# A minibinder against a putative phage-associated protein

The starting design is a 73-residue, largely helical minibinder directed at a putative phage-associated protein from bacteria.

Target sequence: MTTARDVAEYILQLADSEVSDNDVTNLKLQKLVYYVQGFHLAMFDKTVFSDPIAPWQYGPVVSELYHTYKENGGSVIKPTAEYTPTEAFSEEQENLIKEVFNVYGQFSAWKLRDMTHQELPWIEADELKLPEIKVETMRTFFKDHIN

Starting design: QSFYERLPESTQRRLREPDFTAESVIADMQLVLSPAQIEALRAAGEDGLESALTDVWIQNFDRREASRRRRRR

Predicted complex (target, then binder):
Amino acid sequence: MTTARDVAEYILQLADSEVSDNDVTNLKLQKLVYYVQGFHLAMFDKTVFSDPIAPWQYGPVVSELYHTYKENGGSVIKPTAEYTPTEAFSEEQENLIKEVFNVYGQFSAWKLRDMTHQELPWIEADELKLPEIKVETMRTFFKDHIN
Amino acid sequence: QSFYERLPESTQRRLREPDFTAESVIADMQLVLSPAQIEALRAAGEDGLESALTDVWIQNFDRREASRRRRRR
Repeated sequence: MTTARDVAEYILQLADSEVSDNDVTNLKLQKLVYYVQGFHLAMFDKTVFSDPIAPWQYGPVVSELYHTYKENGGSVIKPTAEYTPTEAFSEEQENLIKEVFNVYGQFSAWKLRDMTHQELPWIEADELKLPEIKVETMRTFFKDHIN
Repeated sequence: QSFYERLPESTQRRLREPDFTAESVIADMQLVLSPAQIEALRAAGEDGLESALTDVWIQNFDRREASRRRRRR
């Protein structure tokens, strides 16, 4: 199974290859990784990574990714040189990550955080004080949020 | 159909809305921001706001991490 870091590094490679204002900081990366997991659940009925997602106040966070990239501070993150993913993504998974990046990647981390705060997966975990956002809540929510 | 077009209309509408400013971020968060952090957000301008906010986020989390380590004893 691929990891949250495999997804994160793929996103960073997309951002590095783009001629655009779609620069990615640690905070923005967390939101993009969250949305990839959500739409992967909707489209493929399973997670792309097993890493837990926590309902932090600045929106969903994979804590291991926070620590991996926090040395960059607030700066735009460059992909890790010579990064080797745990497993290769399928073509369908790559297409999903690209689509999420193209649509959601153009917005600020704050806008993405605000969107997650209006959506059931984060709201439920925050209100019930859960340590993790539930995968099943994400599955149900995101299946209703793609036609 | 594009991925964007497959999203609910309410989501598409949210994505079309103008993005946030430093002052709207500060208004939401001033109770948990230090004066130095507020000044950093204001000074960043439109182009620097994303990085400044990420710095604030990391600064506030690092303080919690240090506090958590002390309580383990």

The binder's N-terminal loop lies against a hydrophobic target patch around F39 and Y104. Helices 1 and 2 and the loop between them meet target residues F107 to M115, and helix 4 runs across target L27, Y58 and Y66. All structures and binding effects described here are computed, not measured. Each design edits the parent sequence, meaning the best so far.

## Helix 4 and the surface around target W110

What F20->L/W57->F/D62->W does to predicted binding is weaken it greatly, with no reliable pose remaining. In the parent, binder F20 rests on target W110, K111 and D114, while binder W57 sits among target L27, Y58, Y66 and their neighbours. Binder D62 hydrogen-bonds to target Y66 and pairs with K70. Tryptophan cannot form that salt bridge, but the edits' effects cannot be separated.

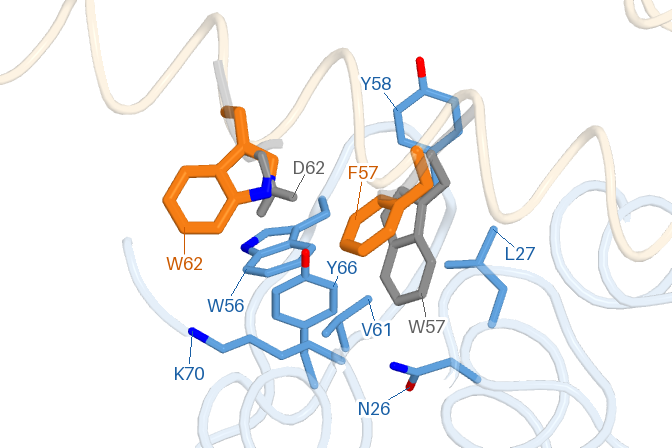
Binder edits W57->F and D62->W near target L27, Y58, Y66 and K70, with old side chains gray, new ones orange and target residues blue. In every panel, a dashed line is a polar contact in that particular model; the text follows the consensus of the predictions, so the two can differ.

The binder with M29->I/T54->L should bind far less avidly than the parent sequence, and its placement is uncertain. Binder M29 lies against target Y58 and W110, and binder T54 hydrogen-bonds to target T25 beside L27 and G74. Leucine lacks the hydroxyl and isoleucine is stiffer than methionine, so either could be responsible.

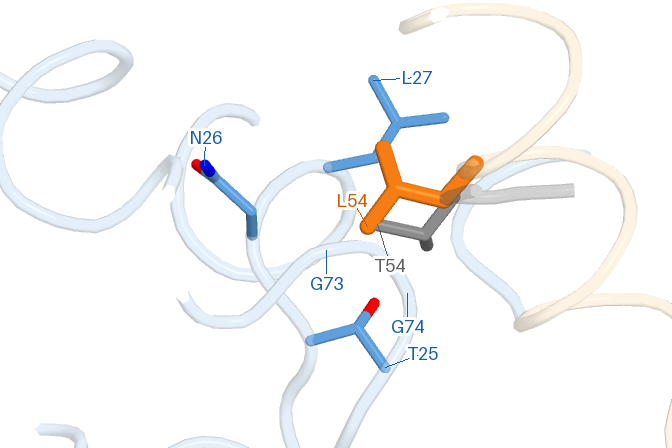
Binder T54->L beside target T25, L27 and G74.

Probably, D19->E/W57->E leaves the binder holding the target much less tightly. Binder E19 preserves the loop's hydrogen bonds to target S108. Binder E57 retains only target L27 and Y58, giving up N26, Q30, W56, V61 and Y66. A carboxylate replacing a large ring in this partly hydrophobic site is the likely cause.

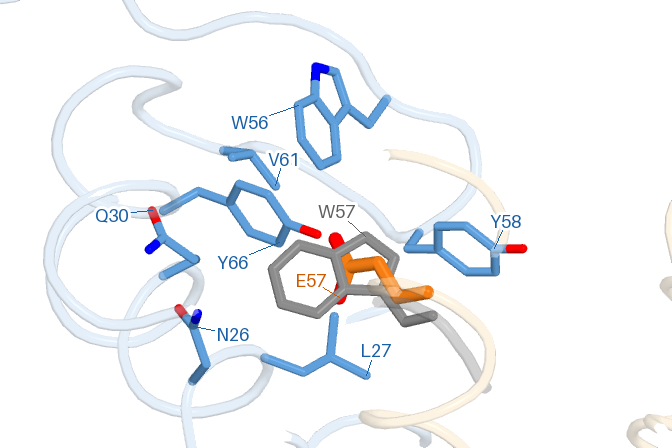
Binder W57->E among target L27, Y58, V61 and Y66.

With D19->E/D55->R/R64->A introduced, the computed affinity rises, and this design becomes the parent sequence. Binder E19 again bonds to target S108, suggesting that E57 caused the previous loss. On helix 4, R55 gives up a hydrogen bond to the target G74 backbone, while A64 settles against target W56, where arginine had no lasting contact. Binder I58 also gains a hydrogen bond to target Y66. No single edit can be credited.

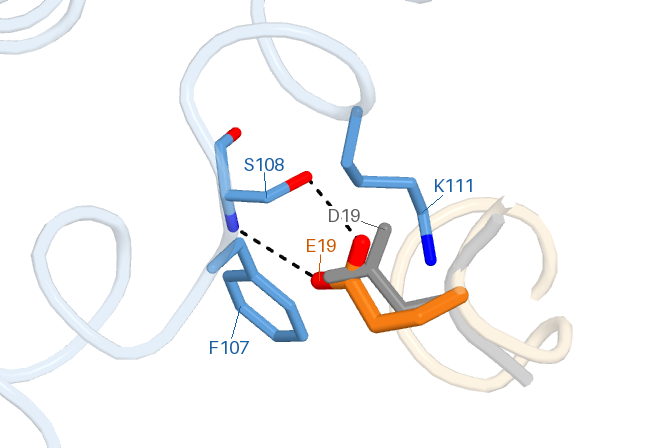
Binder D19->E beside target F107, S108 and K111.

After F20->L/E65->A, the binder is expected to lose affinity relative to the parent sequence. Binder L20 keeps target W110 and D114 but releases K111, and A65 on helix 4 cannot hydrogen-bond to target H67 as glutamate does. These changes do not establish why the design suffers.

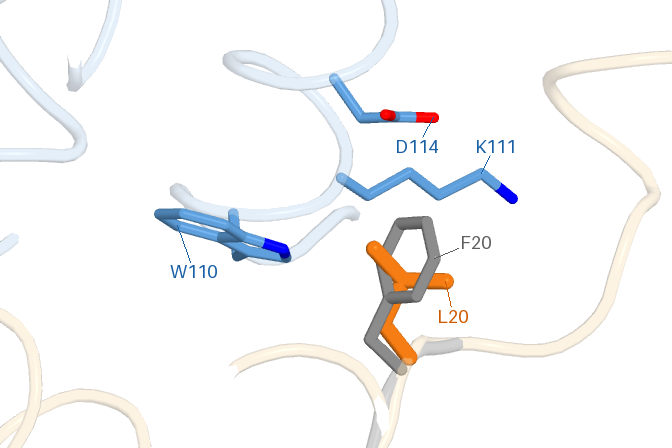
Binder F20->L near target W110, K111 and D114.

What D28->L/R68->E does to modelled binding is leave it about as it is. On helix 2, L28 still rests on target W110 but forfeits the salt bridge to R113. Binder E68 drops arginine's contact with target W56. Both lost interactions appear dispensable.

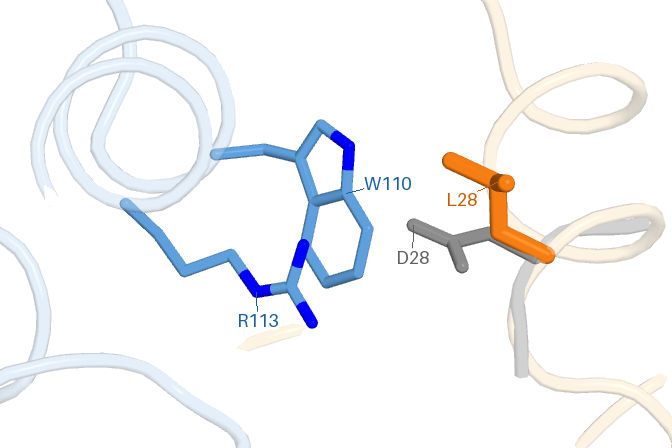
Binder D28->L beside target W110 and R113.

## The N-terminal loop and the interface margins

The binder with F3->N/E50->K/W57->F should bind much less avidly than the parent sequence, and no dependable pose emerges. Binder F3 normally nestles among target residues including F39, M43, V100 and Y104, a greasy site ill suited to asparagine. Binder E50, on helix 4, hydrogen-bonds to the target A109 backbone, which lysine may be unable to do. Alongside the smaller ring at 57, neither edit is isolated.

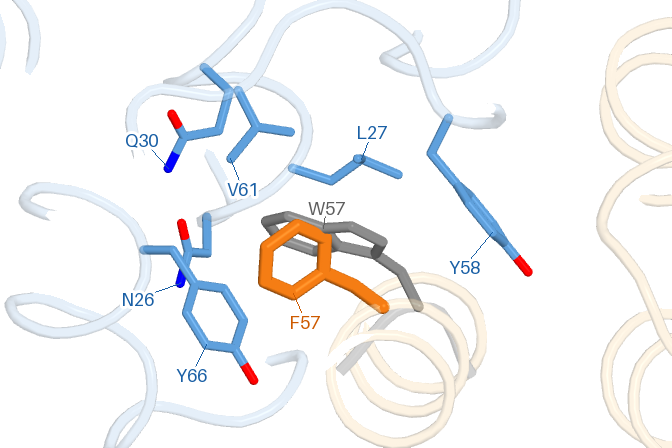
Binder W57->F, overlaid on the parent's pose, among target L27, Y58, V61 and Y66.

Probably, V32->A/A64->Q leaves the binder attached about as tightly as before. Binder position 32, on helix 2, only grazes target Q57 with either side chain. Binder Q64 meets target W56 as alanine does, so this contact does not seem to require a small residue.

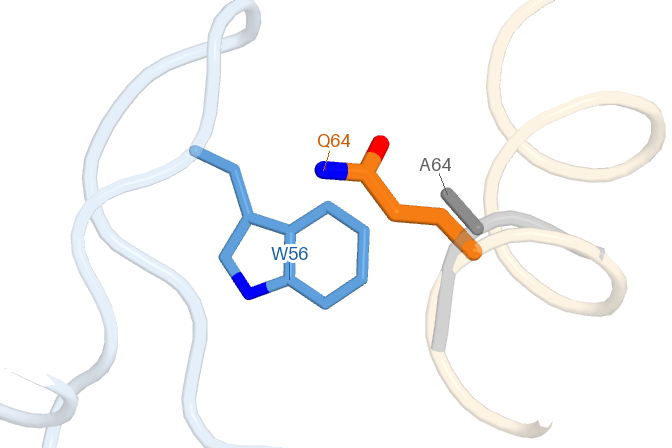
Binder A64->Q against target W56.

With V56->I/E65->D introduced into helix 4, the predicted affinity holds roughly steady. Binder I56, like valine, merely brushes target Y58. The shorter D65 loses the hydrogen bond to target H67, which suggests that this bond contributes little.

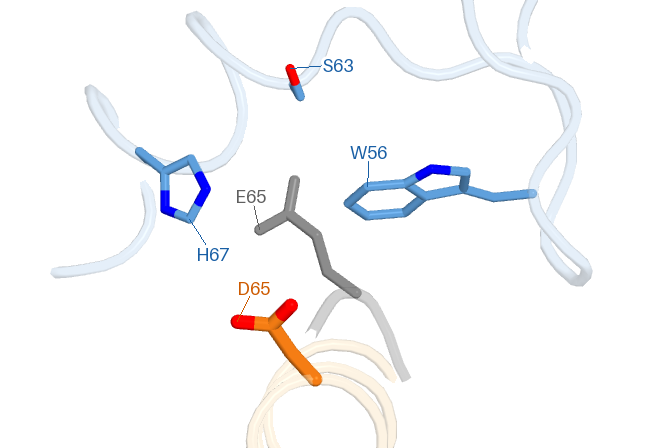
Binder E65->D near target W56, S63 and H67.

## The middle loop and its flanking helices

After E19->I/M29->Y, the binder is predicted to show a large loss in affinity. Binder I19 touches target K111 and D114 but forms no hydrogen bonds to S108, and binder L15 loses its backbone bond to target K111. Binder Y29 keeps target Y58 and W110 and adds hydrogen bonds to R113 and the Q57 backbone. The loop's lost polar anchoring may outweigh these gains, or tyrosine may itself fit poorly.

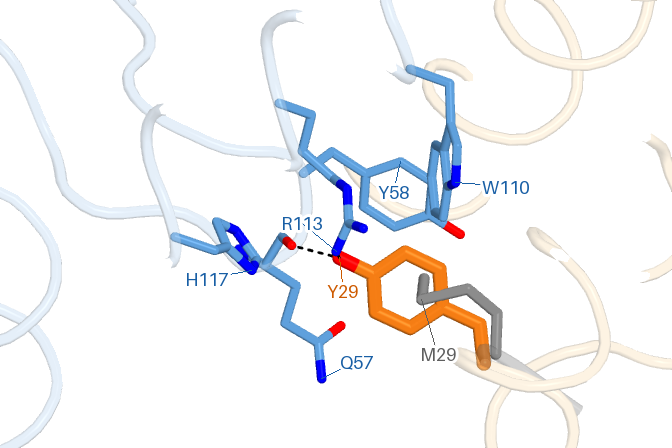
Binder M29->Y among target Q57, Y58, W110 and R113.

What R14->A/S51->A/A64->D does to computed binding is weaken it sharply. On helix 1, A14 keeps its backbone bond to target K111 and now contacts F107 and M115. Binder A51 loses serine's hydrogen bond to target G74, while D64 stays on target W56. Meanwhile, binder F3 parts from target V100, Y104 and I146, so a shift of the N-terminal loop may explain the loss.

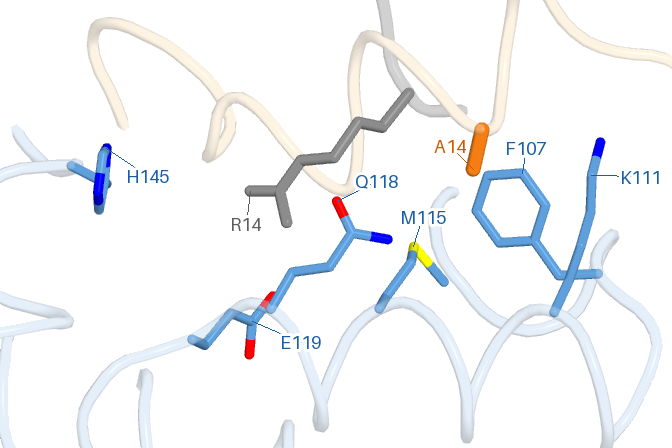
Binder R14->A near target F107, K111 and M115.

The binder with D28->A/R68->G should bind about as avidly as the parent sequence. Binder A28 still touches target W110 without pairing with R113, and G68 leaves target W56. Again, neither the salt bridge nor the contact at 68 appears necessary.

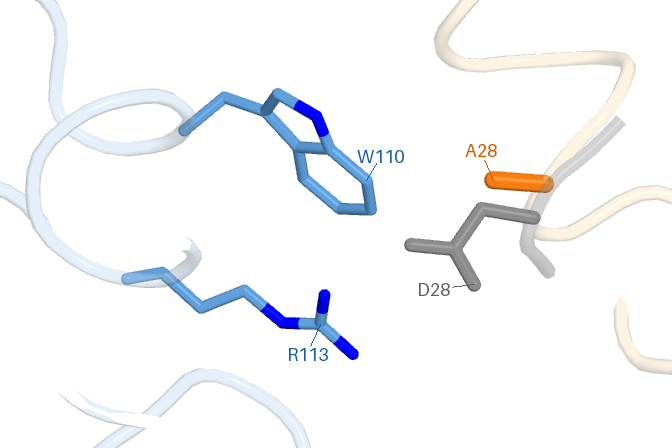
Binder D28->A beside target W110 and R113.

Probably, F20->A/N60->D leaves the binder gripping the target more tightly, and both edits pass into the parent sequence. Binder A20 scarcely reaches target W110 and gives up K111 and D114, so a ring is evidently not required here. On helix 4, D60 rests against and hydrogen-bonds to target Y58, which asparagine only skimmed. A carboxylate is a good acceptor for a tyrosine hydroxyl and may account for the gain, though it is not tested alone.

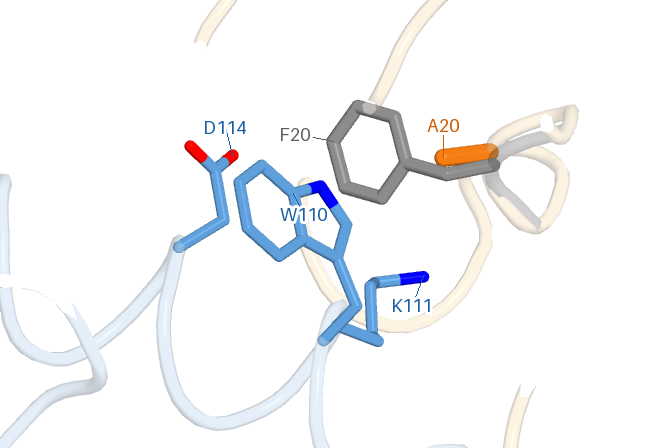
Binder F20->A near target W110, K111 and D114.

## Aromatic sites and polar loop contacts

With F3->W/Y4->W/D60->Y introduced, the modelled affinity falls. Binder W3 reaches target L96 but loses V103, Y104 and I146, while W4 adds target F107 to its contact with V103. Binder Y60 spreads over target W56, Q57 and Y58 without the hydrogen bond. A poorer fit at 3 or the missing bond at 60 could explain why larger rings do not help.

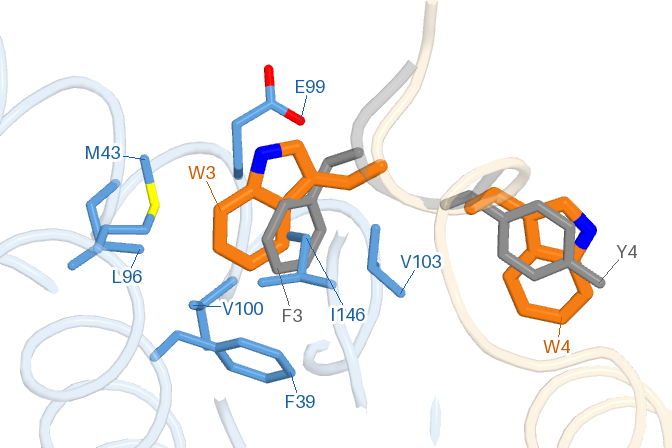
Binder F3->W and Y4->W near target F39, M43, L96 and V103.

After D28->A/R55->E/W57->F, the binder is expected to show rough parity with the parent sequence. Binder A28 sheds both the pairing with target R113 and an unfavourable approach to D114, and E55 restores a hydrogen bond to the target G74 backbone. Binder F57 loses target N26 and Q30 but holds L27, Y58, V61 and Y66. Phenylalanine can therefore serve in this background, which points toward the accompanying edits in its earlier losses.

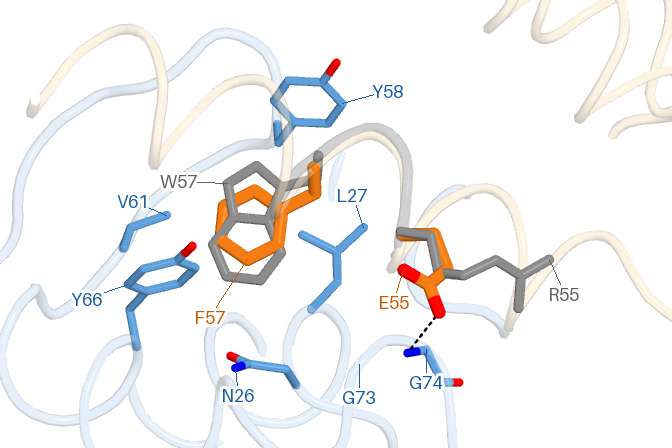
Binder W57->F and R55->E near target L27, Y58, Y66 and G74.

What D28->L/W57->F/R69->G does to predicted binding is leave it essentially unchanged. Binder L28 stays on target W110, F57 keeps the same hydrophobic partners, and position 69 has no lasting contact either way. Phenylalanine thus seems adequate without help from E55.

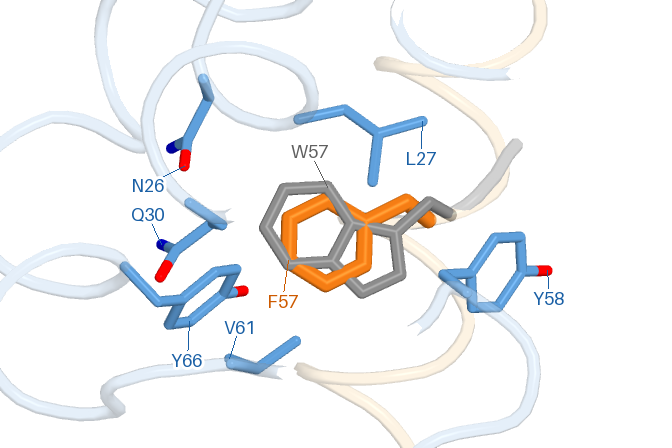
Binder W57->F among target L27, Y58, V61 and Y66.

The binder with L7->A/E17->M/E19->I should bind far less avidly than the parent sequence. Binder A7 trades leucine's packing on target F39 and Y104 for a backbone bond to H145, and binder R6 loses backbone bonds to target N147. Binder M17 keeps its backbone bond to target K111, but I19 has no steady partner. Both loops lose attachments, and either loss could matter.

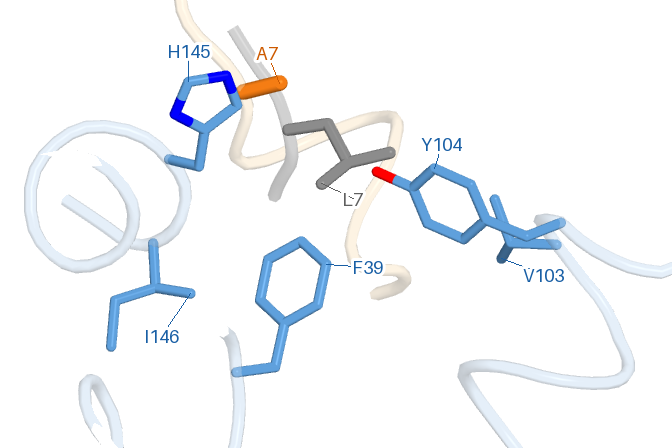
Binder L7->A near target F39, Y104 and H145.

Probably, E19->Q/D28->K leaves the binder holding on less tightly. Binder Q19 keeps the hydrogen bonds to target S108 but exchanges contact with K111 for F107. Binder K28 pairs with target D114 while approaching the like-charged R113. Since neutral residues are tolerated at 28, this repulsion, or the missing negative charge at 19, is a plausible cause.

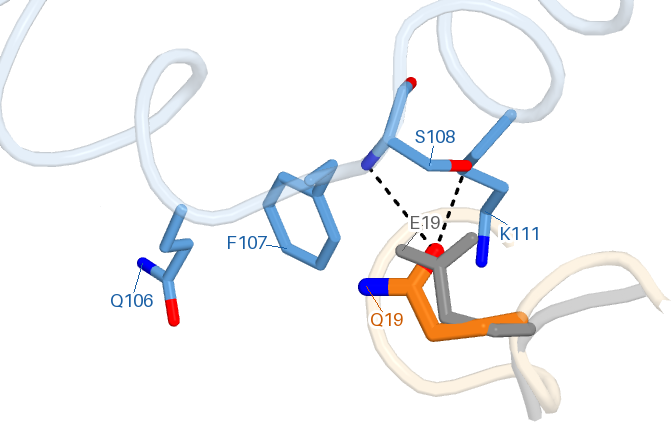
Binder E19->Q beside target F107, S108 and K111.

## What the target wants from a binder

The best design carries D19->E/F20->A/D55->R/N60->D/R64->A. It has a confidently modelled interface and is predicted to bind far better than the starting design.

Final sequence: QSFYERLPESTQRRLREPEATAESVIADMQLVLSPAQIEALRAAGEDGLESALTRVWIQDFDRAEASRRRRRR

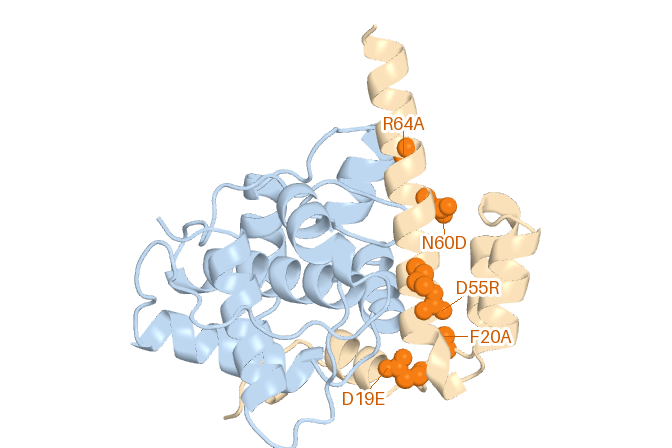
The final complex, with the target pale blue, the binder pale orange and side chains that differ from the start as orange spheres.

Because edits come in groups, the preferences at each position are inferences. The predictions favor hydrophobic anchors at binder F3 and L7 against target F39 and Y104, and an aromatic residue, tryptophan or phenylalanine, at binder 57 among target L27, Y58, V61 and Y66. They favor acidic hydrogen-bond acceptors at binder 19 and 60, facing target S108 and Y58 respectively. Binder R14, M29, E50, S51, T54 and D62 are best retained, since each is replaced only in designs predicted to be much weaker.

Alanine suffices at binder 20, and positions 32, 55, 56, 68 and 69 appear permissive, as does 28 for neutral residues. The predictions argue against glutamate at 57, isoleucine at 19, a polar or oversized residue at 3 and shortening of L7, and more tentatively against a positive charge beside target R113.